Engineer: The target is a CENP-V/GFA domain-containing protein from Paraperlucidibaca, or possibly one domain of it. The site is mostly loops, with a short helical stretch and a little strand.

Target sequence: MTQHHAACRCGQVQIHFSQAPRFQLICHCQDCRAASGQAFLAGAFFAHESQAIIGRTRQESATGGSGKPKHSHFCAACGDFMYVEVCALPGVMAVNGAALQAPFVFTPEAHVWLSQALPEMPISDGLPTYAGPPPFALVKKAL

Starting minibinder: GSIEEEKEEILREIRRMKRRAKKINPTGGHILAMYERKVRRARSREQFRALLEVAREQYRRYVR

Backbone model:
């Protein structure tokens, strides 16, 4: 059984996952950059059913690039960004790679929402790139 | 050394990796910046030693 663990910097929010992430992506969308405070979100997408959350989170909602809602979740105490639920991608939660604890190794499969990337963000890692959302074939495998 | 001294040594190594990765593979540079932040937050030798090992693995992926 693979066990993965995310925690905020203050330790009050802990999330345990009973399954490996279904896929991992680098998301360049403006909302993810704002929520994480990073040049992009290193996102690991876990099955929503595989999580067990301890501690209190605070939710912020917005309309995603698809027109469907996004729900970002932060530690209620320290404000660390923990995960986002993108309603266009049902059944998974995108966990902030910064919150995932060692020995987890972030291994992205693609860059998405490059249309919203920071200026002069050259991609030289050889991964597939998409101006918008991940392709259905990738998302379908997560279900 | 002290916990703080070991932590600072680890941070110096990750910063060097980050700077080199940014020149070769900017995505890798930003990933290593994430590990630099994780080490700053870590409170135990076990935590920042584990983070260093993962950061080294990430570096090898992005800088060949």
């Amino acid at each position: 059984m693979t066990q993965h663990h995310a925690a905020c910097r203050c330790g009050q929010v802990q999330i345990h996952f009973s399954q490996a992430p279904r896929f991992q992506l680098i998301c360049h969308c403006q909302d993810c950059r704002a929520a994480s405070g990073q040049a992009f979100l290193a996102g690991a997408f876990f099955a929503h059913e595989s999580q067990a959350i301890i501690g209190r989170t605070r939710q912020e909602s917005a309309t995603g690039g698809s027109g469907k809602p996004k729900h970002s979740h932060f530690c209620a105490a320290c404000g660390d960004f923990m995960y986002v639920e993108v309603c266009a991608l049902p059944g998974v939660m995108a966990v902030n790679g910064a919150a995932l604890q060692a020995p987890f190794v972030f291994t992205p499969e693609a860059h998405v929402w490059l249309s919203q990337a920071l200026p002069e963000m050259p991609i030289s890692d050889g991964l597939p790139t998409y101006a918008g959302p991940p392709p259905f074939a990738l998302v379908k495998k997560a279900l | 050394g002290s916990i703080e001294e070991e932590k600072e040594e680890i941070l110096r190594e990750i910063r060097r990796m980050k700077r080199r990765a940014k020149k070769i593979n900017p995505t890798g540079g930003h990933i290593l910046a994430m590990y630099e932040r994780k080490v700053r937050r870590a409170r135990s030798r076990e935590q920042f030693r584990a983070l260093l090992e993962v950061a080294r693995e990430q570096y090898r992926r992005y800088v060949r």

Analyst: The structures and effects on binding are all computed estimates, not measurements. The binder has three helices and meets the target mainly through the second and third. Each mutant is compared with its parent, the best design so far.

Engineer: Does changing binder Tyr59 to Ala make it stick better?

Analyst: No, predicted binding stays roughly where it was. Neither side chain at this helix 3 position makes lasting contact with the target, so the ring seems dispensable for binding.

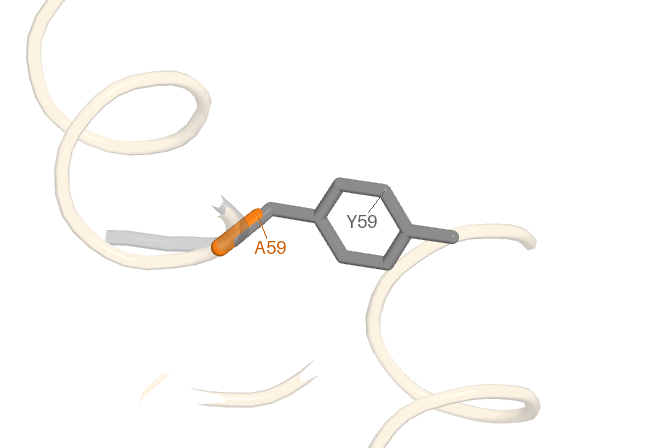
Tyr59 to Ala has no target residue close enough to draw; close-ups show old side chains in gray, new ones in orange and target residues in blue. The close-ups each come from a single predicted structure, whose polar contacts are dashed; only those that persist from model to model count as bonds in the text.

Engineer: True or false: Thr27 to Ile would outperform the parent.

Analyst: False, they are predicted to tie. In helix 2, Thr27 rests against target Phe40 and His111. The more hydrophobic Ile also reaches target Met121 and Ile123, but the extra contact brings no clear gain, so Thr stays.

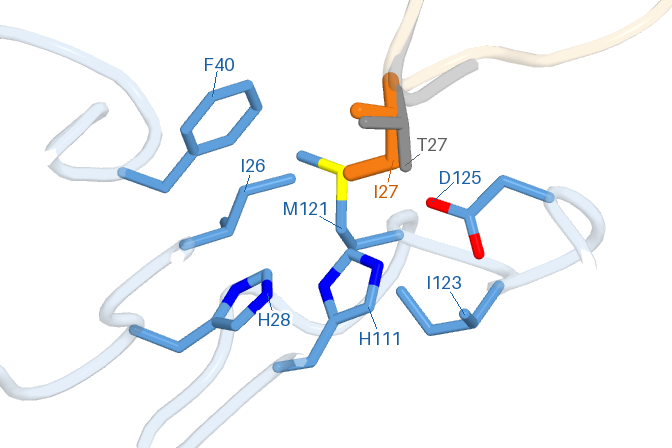
Thr27 to Ile, with target Phe40, His111, Met121 and Ile123.

Engineer: How do Thr27 to Ser, Met34 to Ser, Lys38 to Tyr and Glu57 to Lys together affect the bound state?

Analyst: It is predicted to be greatly destabilised, and no reliable arrangement emerges. In the parent, Met34 lies against target Ala42, Gly97 and Ala98, while Lys38 hydrogen-bonds to the backbone of target Gly97, Ala98 and Leu100. Ser lacks Met's reach and Tyr lacks Lys's charged tip, but no single change can be blamed.

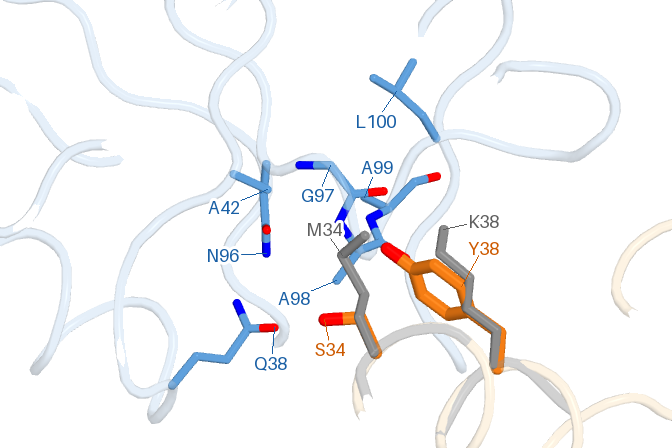
Lys38 to Tyr and Met34 to Ser, laid onto the parent's pose, with target Ala42, Gly97, Ala98 and Leu100.

Engineer: Is binding improved by Met34 to Glu, Arg37 to Met, Leu51 to Ile and Glu57 to Gln?

Analyst: No, predicted binding is worse. Glu34 retains only target Ala98, and Met37 cannot make Arg's hydrogen bond to target Gln38. In helix 3, Ile51 and Gln57 merely graze target Ala102 and Val105. Binder Arg41 also loses its salt bridge to target Asp80. These losses probably add up.

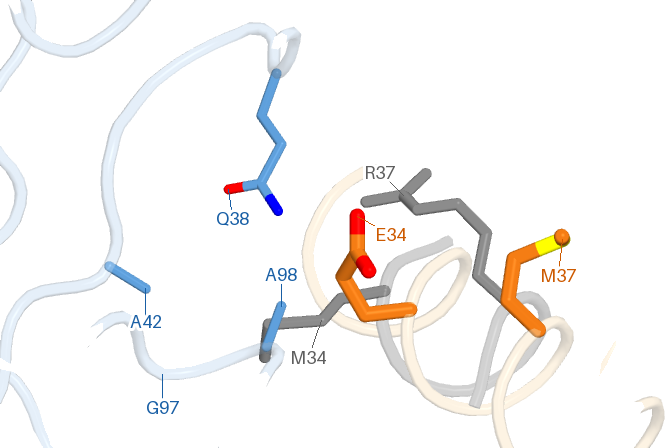
Met34 to Glu and Arg37 to Met, with target Gln38, Ala42, Gly97 and Ala98.

Engineer: Would a mutant with His30 to Tyr, Ile31 to Phe, Met34 to Leu and Leu51 to Ser beat the parent?

Analyst: No, it is predicted to fall far short, and it docks differently. Tyr30 leaves target Ala39, Phe40 and Met121 for Ile26, Phe106, Pro108 and Asp125. Phe31 loses target Phe106, Leu34 moves to target Phe40 and Asp125, and Ser51 lets go of target Ala102. Bulkier rings on helix 2 may not fit the original arrangement, though neither is isolated here.

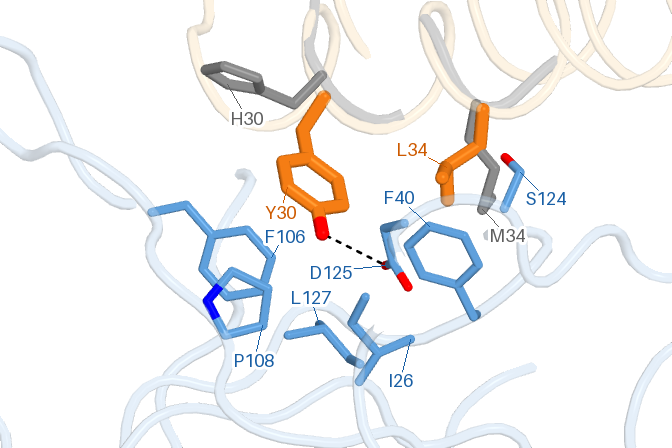
His30 to Tyr and Met34 to Leu, with the old binder laid onto the new pose, beside target Ile26, Phe40, Phe106, Pro108 and Asp125.

Engineer: How would you characterise the impact of Thr27 to Asn?

Analyst: The modelled bound state is severely destabilised, leaving no trustworthy placement. Thr and Ile both branch close to the backbone and sit against target Phe40 and His111. Asn's flat, polar amide may fit poorly there, and it is less at home in a helix than Ile, but the cause is uncertain.

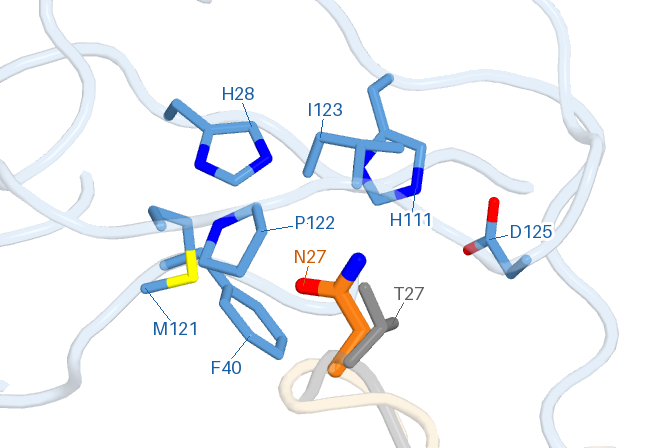
Thr27 to Asn, with target Phe40, His111, Met121 and Ile123.

Engineer: Do His30 to Met, Lys38 to Arg, Arg41 to Phe and Gln58 to Arg tighten binding?

Analyst: No, predicted binding is far worse, with no dependable pose. The changes put at risk Lys38's hydrogen bonds, Arg41's salt bridge and Gln58's hydrogen bond to the backbone of target Phe106. Arg38 keeps the positive charge in a broader tip, but its own effect cannot be separated.

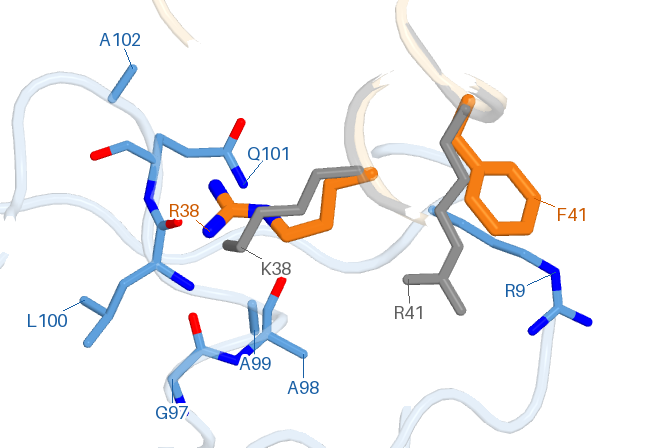
Lys38 to Arg and Arg41 to Phe, laid onto the parent's pose, with target Arg9, Gly97, Ala98 and Leu100.

Engineer: True or false: Arg43 to Val would bind better than the parent.

Analyst: False, the prediction is a tie. Arg43, in the loop after helix 2, only brushes target Arg9, and Val makes no lasting contact. Any repulsion between those positive charges is apparently minor.

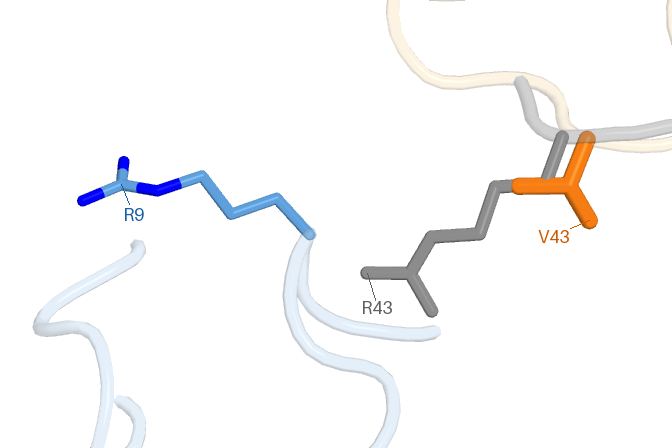
Arg43 to Val, with target Arg9.

Engineer: What happens to the bound state with Thr27 to Ser, Val54 to Glu, Gln58 to Leu and Arg61 to Lys?

Analyst: It is predicted to be much less stable, and the binder finds no convincing position. Val54 normally sits against target Pro103 and Val105, a nonpolar patch where a charge could be costly. Leu58 also cannot supply Gln's hydrogen bond. Neither explanation is tested separately.

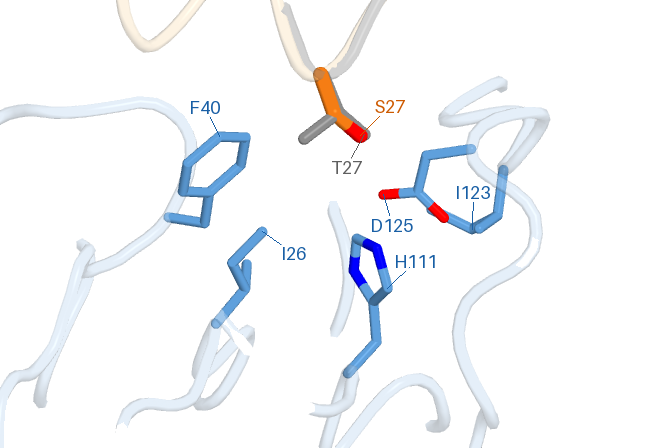
Thr27 to Ser, laid onto the parent's pose, with target Phe40 and His111.

Engineer: Does the binder hold on better with Ile24 to Gln, Lys38 to Thr, Ala50 to Trp and Val54 to Trp?

Analyst: No, it is expected to bind far worse, and its placement is unresolved. Thr38 is probably too short to reach the target backbone as Lys does. The large Trp rings in helix 3 may also crowd the target loop from Ala102 to Val105.

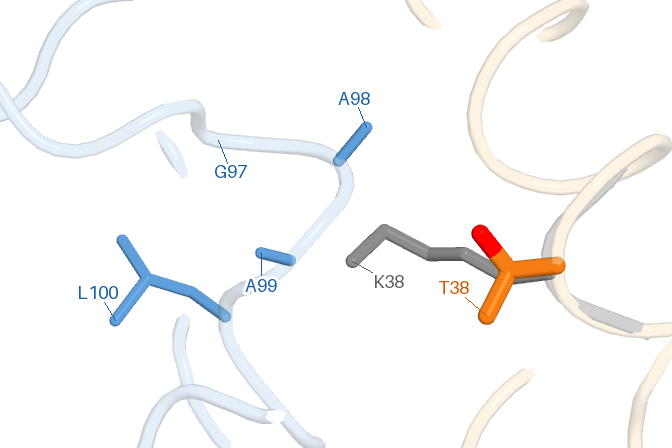
Lys38 to Thr, laid onto the parent's pose, with target Gly97, Ala98 and Leu100.

Engineer: Would Glu13 to Ala, Lys23 to Arg, Pro26 to Leu and Thr27 to Ile together outperform the parent?

Analyst: Yes, they are predicted to, and this becomes the parent. Positions 13 and 23 in helix 1 stay clear of the target. At the start of helix 2, Leu26 meets target Met121 where Pro met Pro122, and Ile27 again adds target Met121 and Ile123. Binder Asn25 loses target Asp125. Since Ile27 alone tied, the gain seems to need its companions, perhaps Leu26 extending the hydrophobic patch.

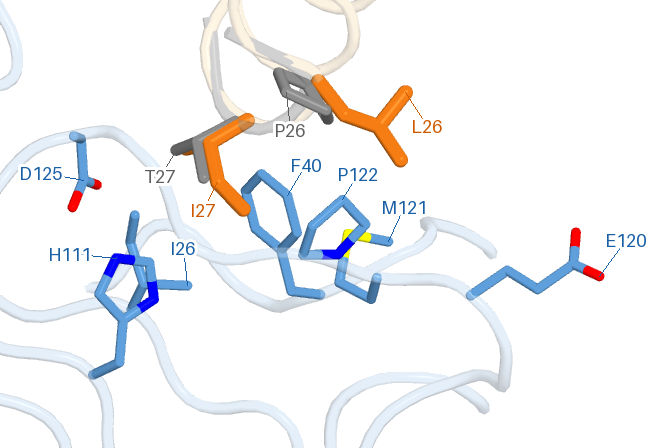
Thr27 to Ile and Pro26 to Leu, with target Phe40, His111, Met121 and Pro122.

Engineer: How does Gln47 to Glu affect the bound state?

Analyst: It is essentially unaltered in the prediction. Gln47 in helix 3 has no stable partner on the target, and Glu only skims target Gln101. The position is probably too peripheral for its charge to matter.

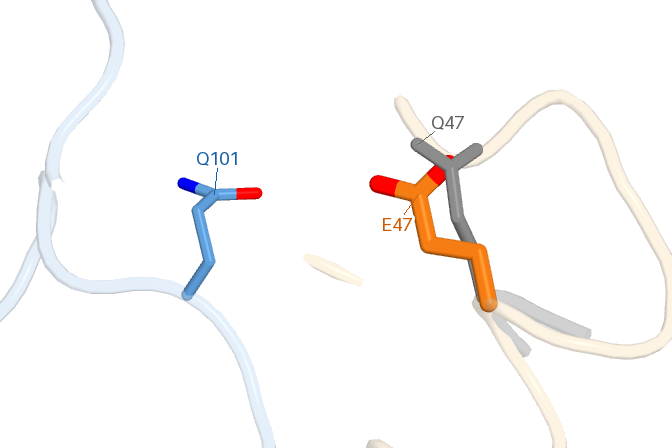
Gln47 to Glu, with target Gln101.

Engineer: Does Lys38 to Tyr alone improve binding?

Analyst: No, predicted binding is far worse. Tyr keeps the hydrogen bond to target Gly97 and leans on Leu100 and Phe104, but loses the bonds to the Ala98 and Leu100 backbone. The binder shifts, pulling its Leu26 off target Met121 and its Ile27 off target Ile123. Lys's slender chain and charged tip probably suit this cluster of backbone carbonyls better than a rigid ring does.

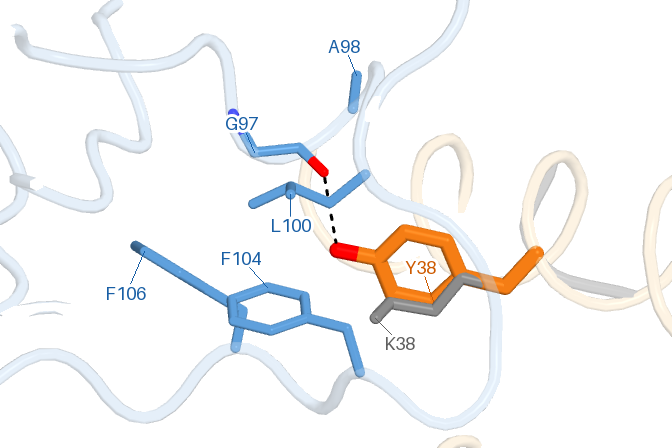
Lys38 to Tyr, with the old binder laid onto the new pose, beside target Gly97, Ala98, Leu100 and Phe104.

Engineer: True or false: Ile27 to Val, Arg41 to Asn, Ala50 to Asn and Val54 to Ile would beat the parent.

Analyst: False, a tie is expected. The smaller Val27 keeps target Phe40 and His111 but loses Met121 and Ile123, and Asn41 gives up the salt bridge. Ile54 adds target Ala102, while binder Glu57 loses target Val105. Gains may offset losses, or these contacts may matter little.

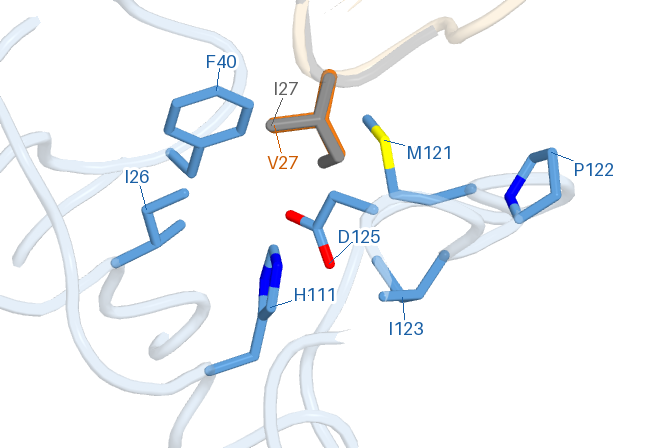
Ile27 to Val, with target Phe40, His111, Met121 and Ile123.

Engineer: What is the impact of Ile24 to Arg, Leu26 to Asn, Ile27 to Lys and Gln58 to Arg?

Analyst: The computed bound state is strongly destabilised, with no credible docking. Asn26 and Lys27 replace the hydrophobic pair beside target Met121 with an amide and a charge, which could be costly to bury. The new arginines may contribute too.

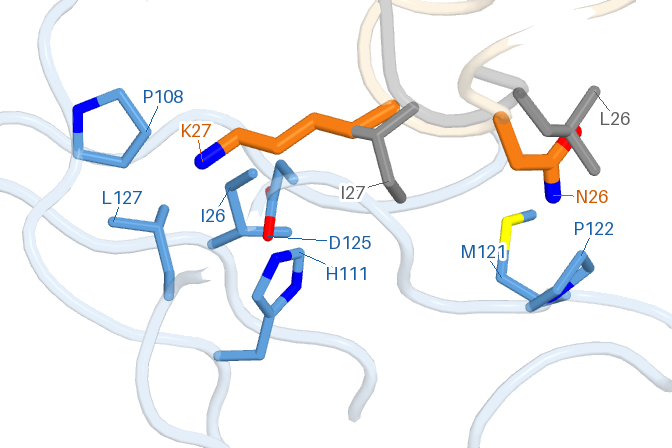
Ile27 to Lys and Leu26 to Asn, laid onto the parent's pose, with target His111, Met121 and Pro122.

Engineer: Does Glu57 to Asp make the binder stick better?

Analyst: No, predicted binding is worse. Glu57 lies against target Val105, which the shorter Asp hardly reaches. The previous tie also lost that contact, so Asp's weaker preference for helices may be part of the reason.

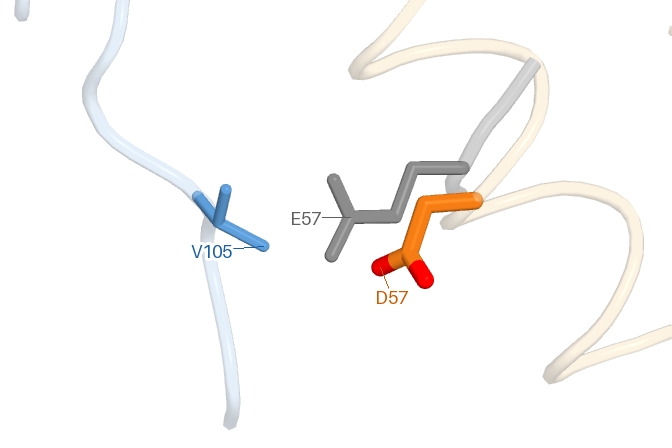
Glu57 to Asp, with target Val105.

Engineer: True or false: Gln58 to Phe would outperform the parent.

Analyst: True, it is predicted to, and it becomes the parent. Phe58 trades Gln's backbone hydrogen bond for contact with target Phe106, plausibly a good aromatic match. Binder Tyr35 now bonds to that backbone instead, and the backbone of binder Ile24 bonds to target Ser124. The gain comes despite Lys38 losing its bond to target Gly97 and Arg41 losing its salt bridge.

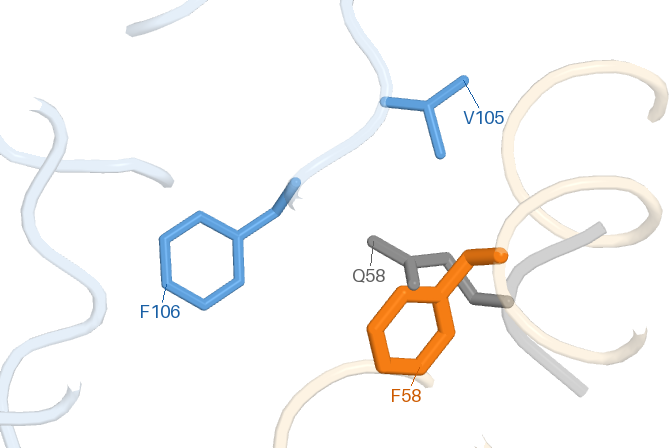
Gln58 to Phe, with target Val105 and Phe106.

Engineer: How does the bound state respond to Ile24 to Val, Arg41 to Leu, Leu51 to Arg and Glu57 to Pro?

Analyst: It is predicted to be greatly destabilised. Val24 loses the bond to target Ser124, Leu41 leaves target Arg9, and Pro57 leaves target Val105. Binder Tyr35 and Arg61 lose their hydrogen bonds to target Phe106 and Thr107. Proline could be distorting helix 3, although it is not tested alone.

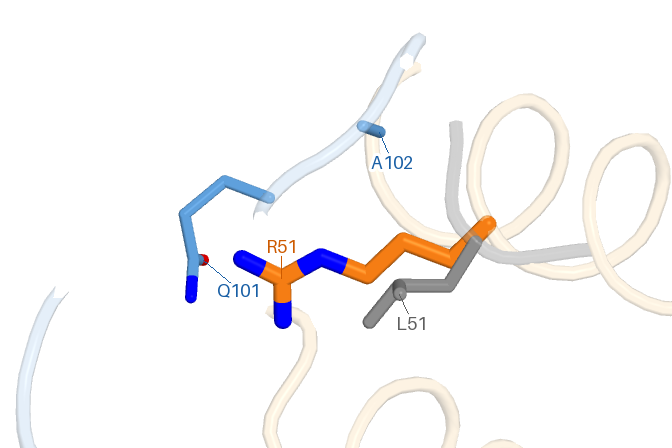
Leu51 to Arg, with target Gln101 and Ala102.

Engineer: Is binding better with Ile3 to Ala, Ile27 to Ser, Gly29 to Ala and His30 to Gln?

Analyst: No, predicted binding stays about the same. Positions 3 and 29 stay off the target, and Gln30 keeps His's contacts with target Phe40 and Met121. Ser27 retains only target Phe40, so a large hydrophobic residue is not essential there in this setting. The contacts do not explain why that loss costs so little.

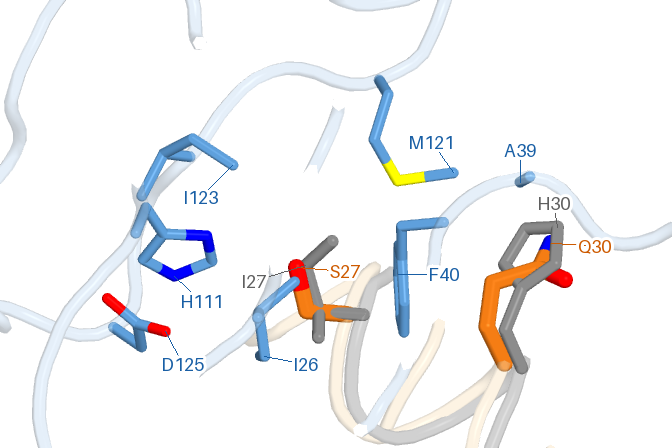
Ile27 to Ser and His30 to Gln, with target Phe40, His111, Met121 and Ile123.

Engineer: Which design comes out best overall?

Analyst: The one carrying Glu13 to Ala, Lys23 to Arg, Pro26 to Leu, Thr27 to Ile and Gln58 to Phe. It is predicted to bind far better than the start, with a confidently modelled interface.

Final sequence: GSIEEEKEEILRAIRRMKRRAKRINLIGGHILAMYERKVRRARSREQFRALLEVAREFYRRYVR

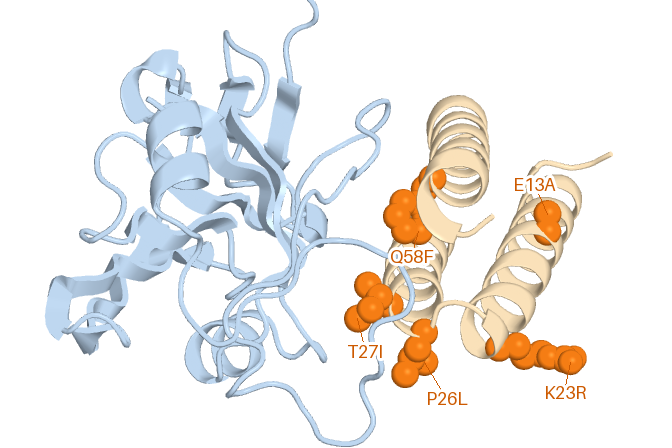
The whole final complex, with the target pale blue, the binder pale orange and side chains that differ from the start as orange spheres.

Engineer: So what does this target want from a binder?

Analyst: On helix 2, the predictions favor Lys38 reaching the backbone of target Ala98 and Leu100, with Met34 beside target Gly97 and Ala98. They favor a largely hydrophobic patch of Leu26, Ile27 and Ile31 across target Phe40, Phe106 and Met121. Val or Ser at 27 and Gln at 30 are tolerated in the combinations tried.

On helix 3, they favor Phe58 against target Phe106, with Val or Ile at 54 and Glu57 along target Val105. The best design adds hydrogen bonds from binder Tyr35, Arg61 and Tyr62 to target Phe106, Thr107 and Asp125, respectively.

The clearest changes to avoid are Asn at 27, Tyr at 38 and Asp at 57, each predicted to weaken binding on its own. Lys at 27, Glu or Trp at 54 and Pro at 57 are suspect, but appear only alongside other changes.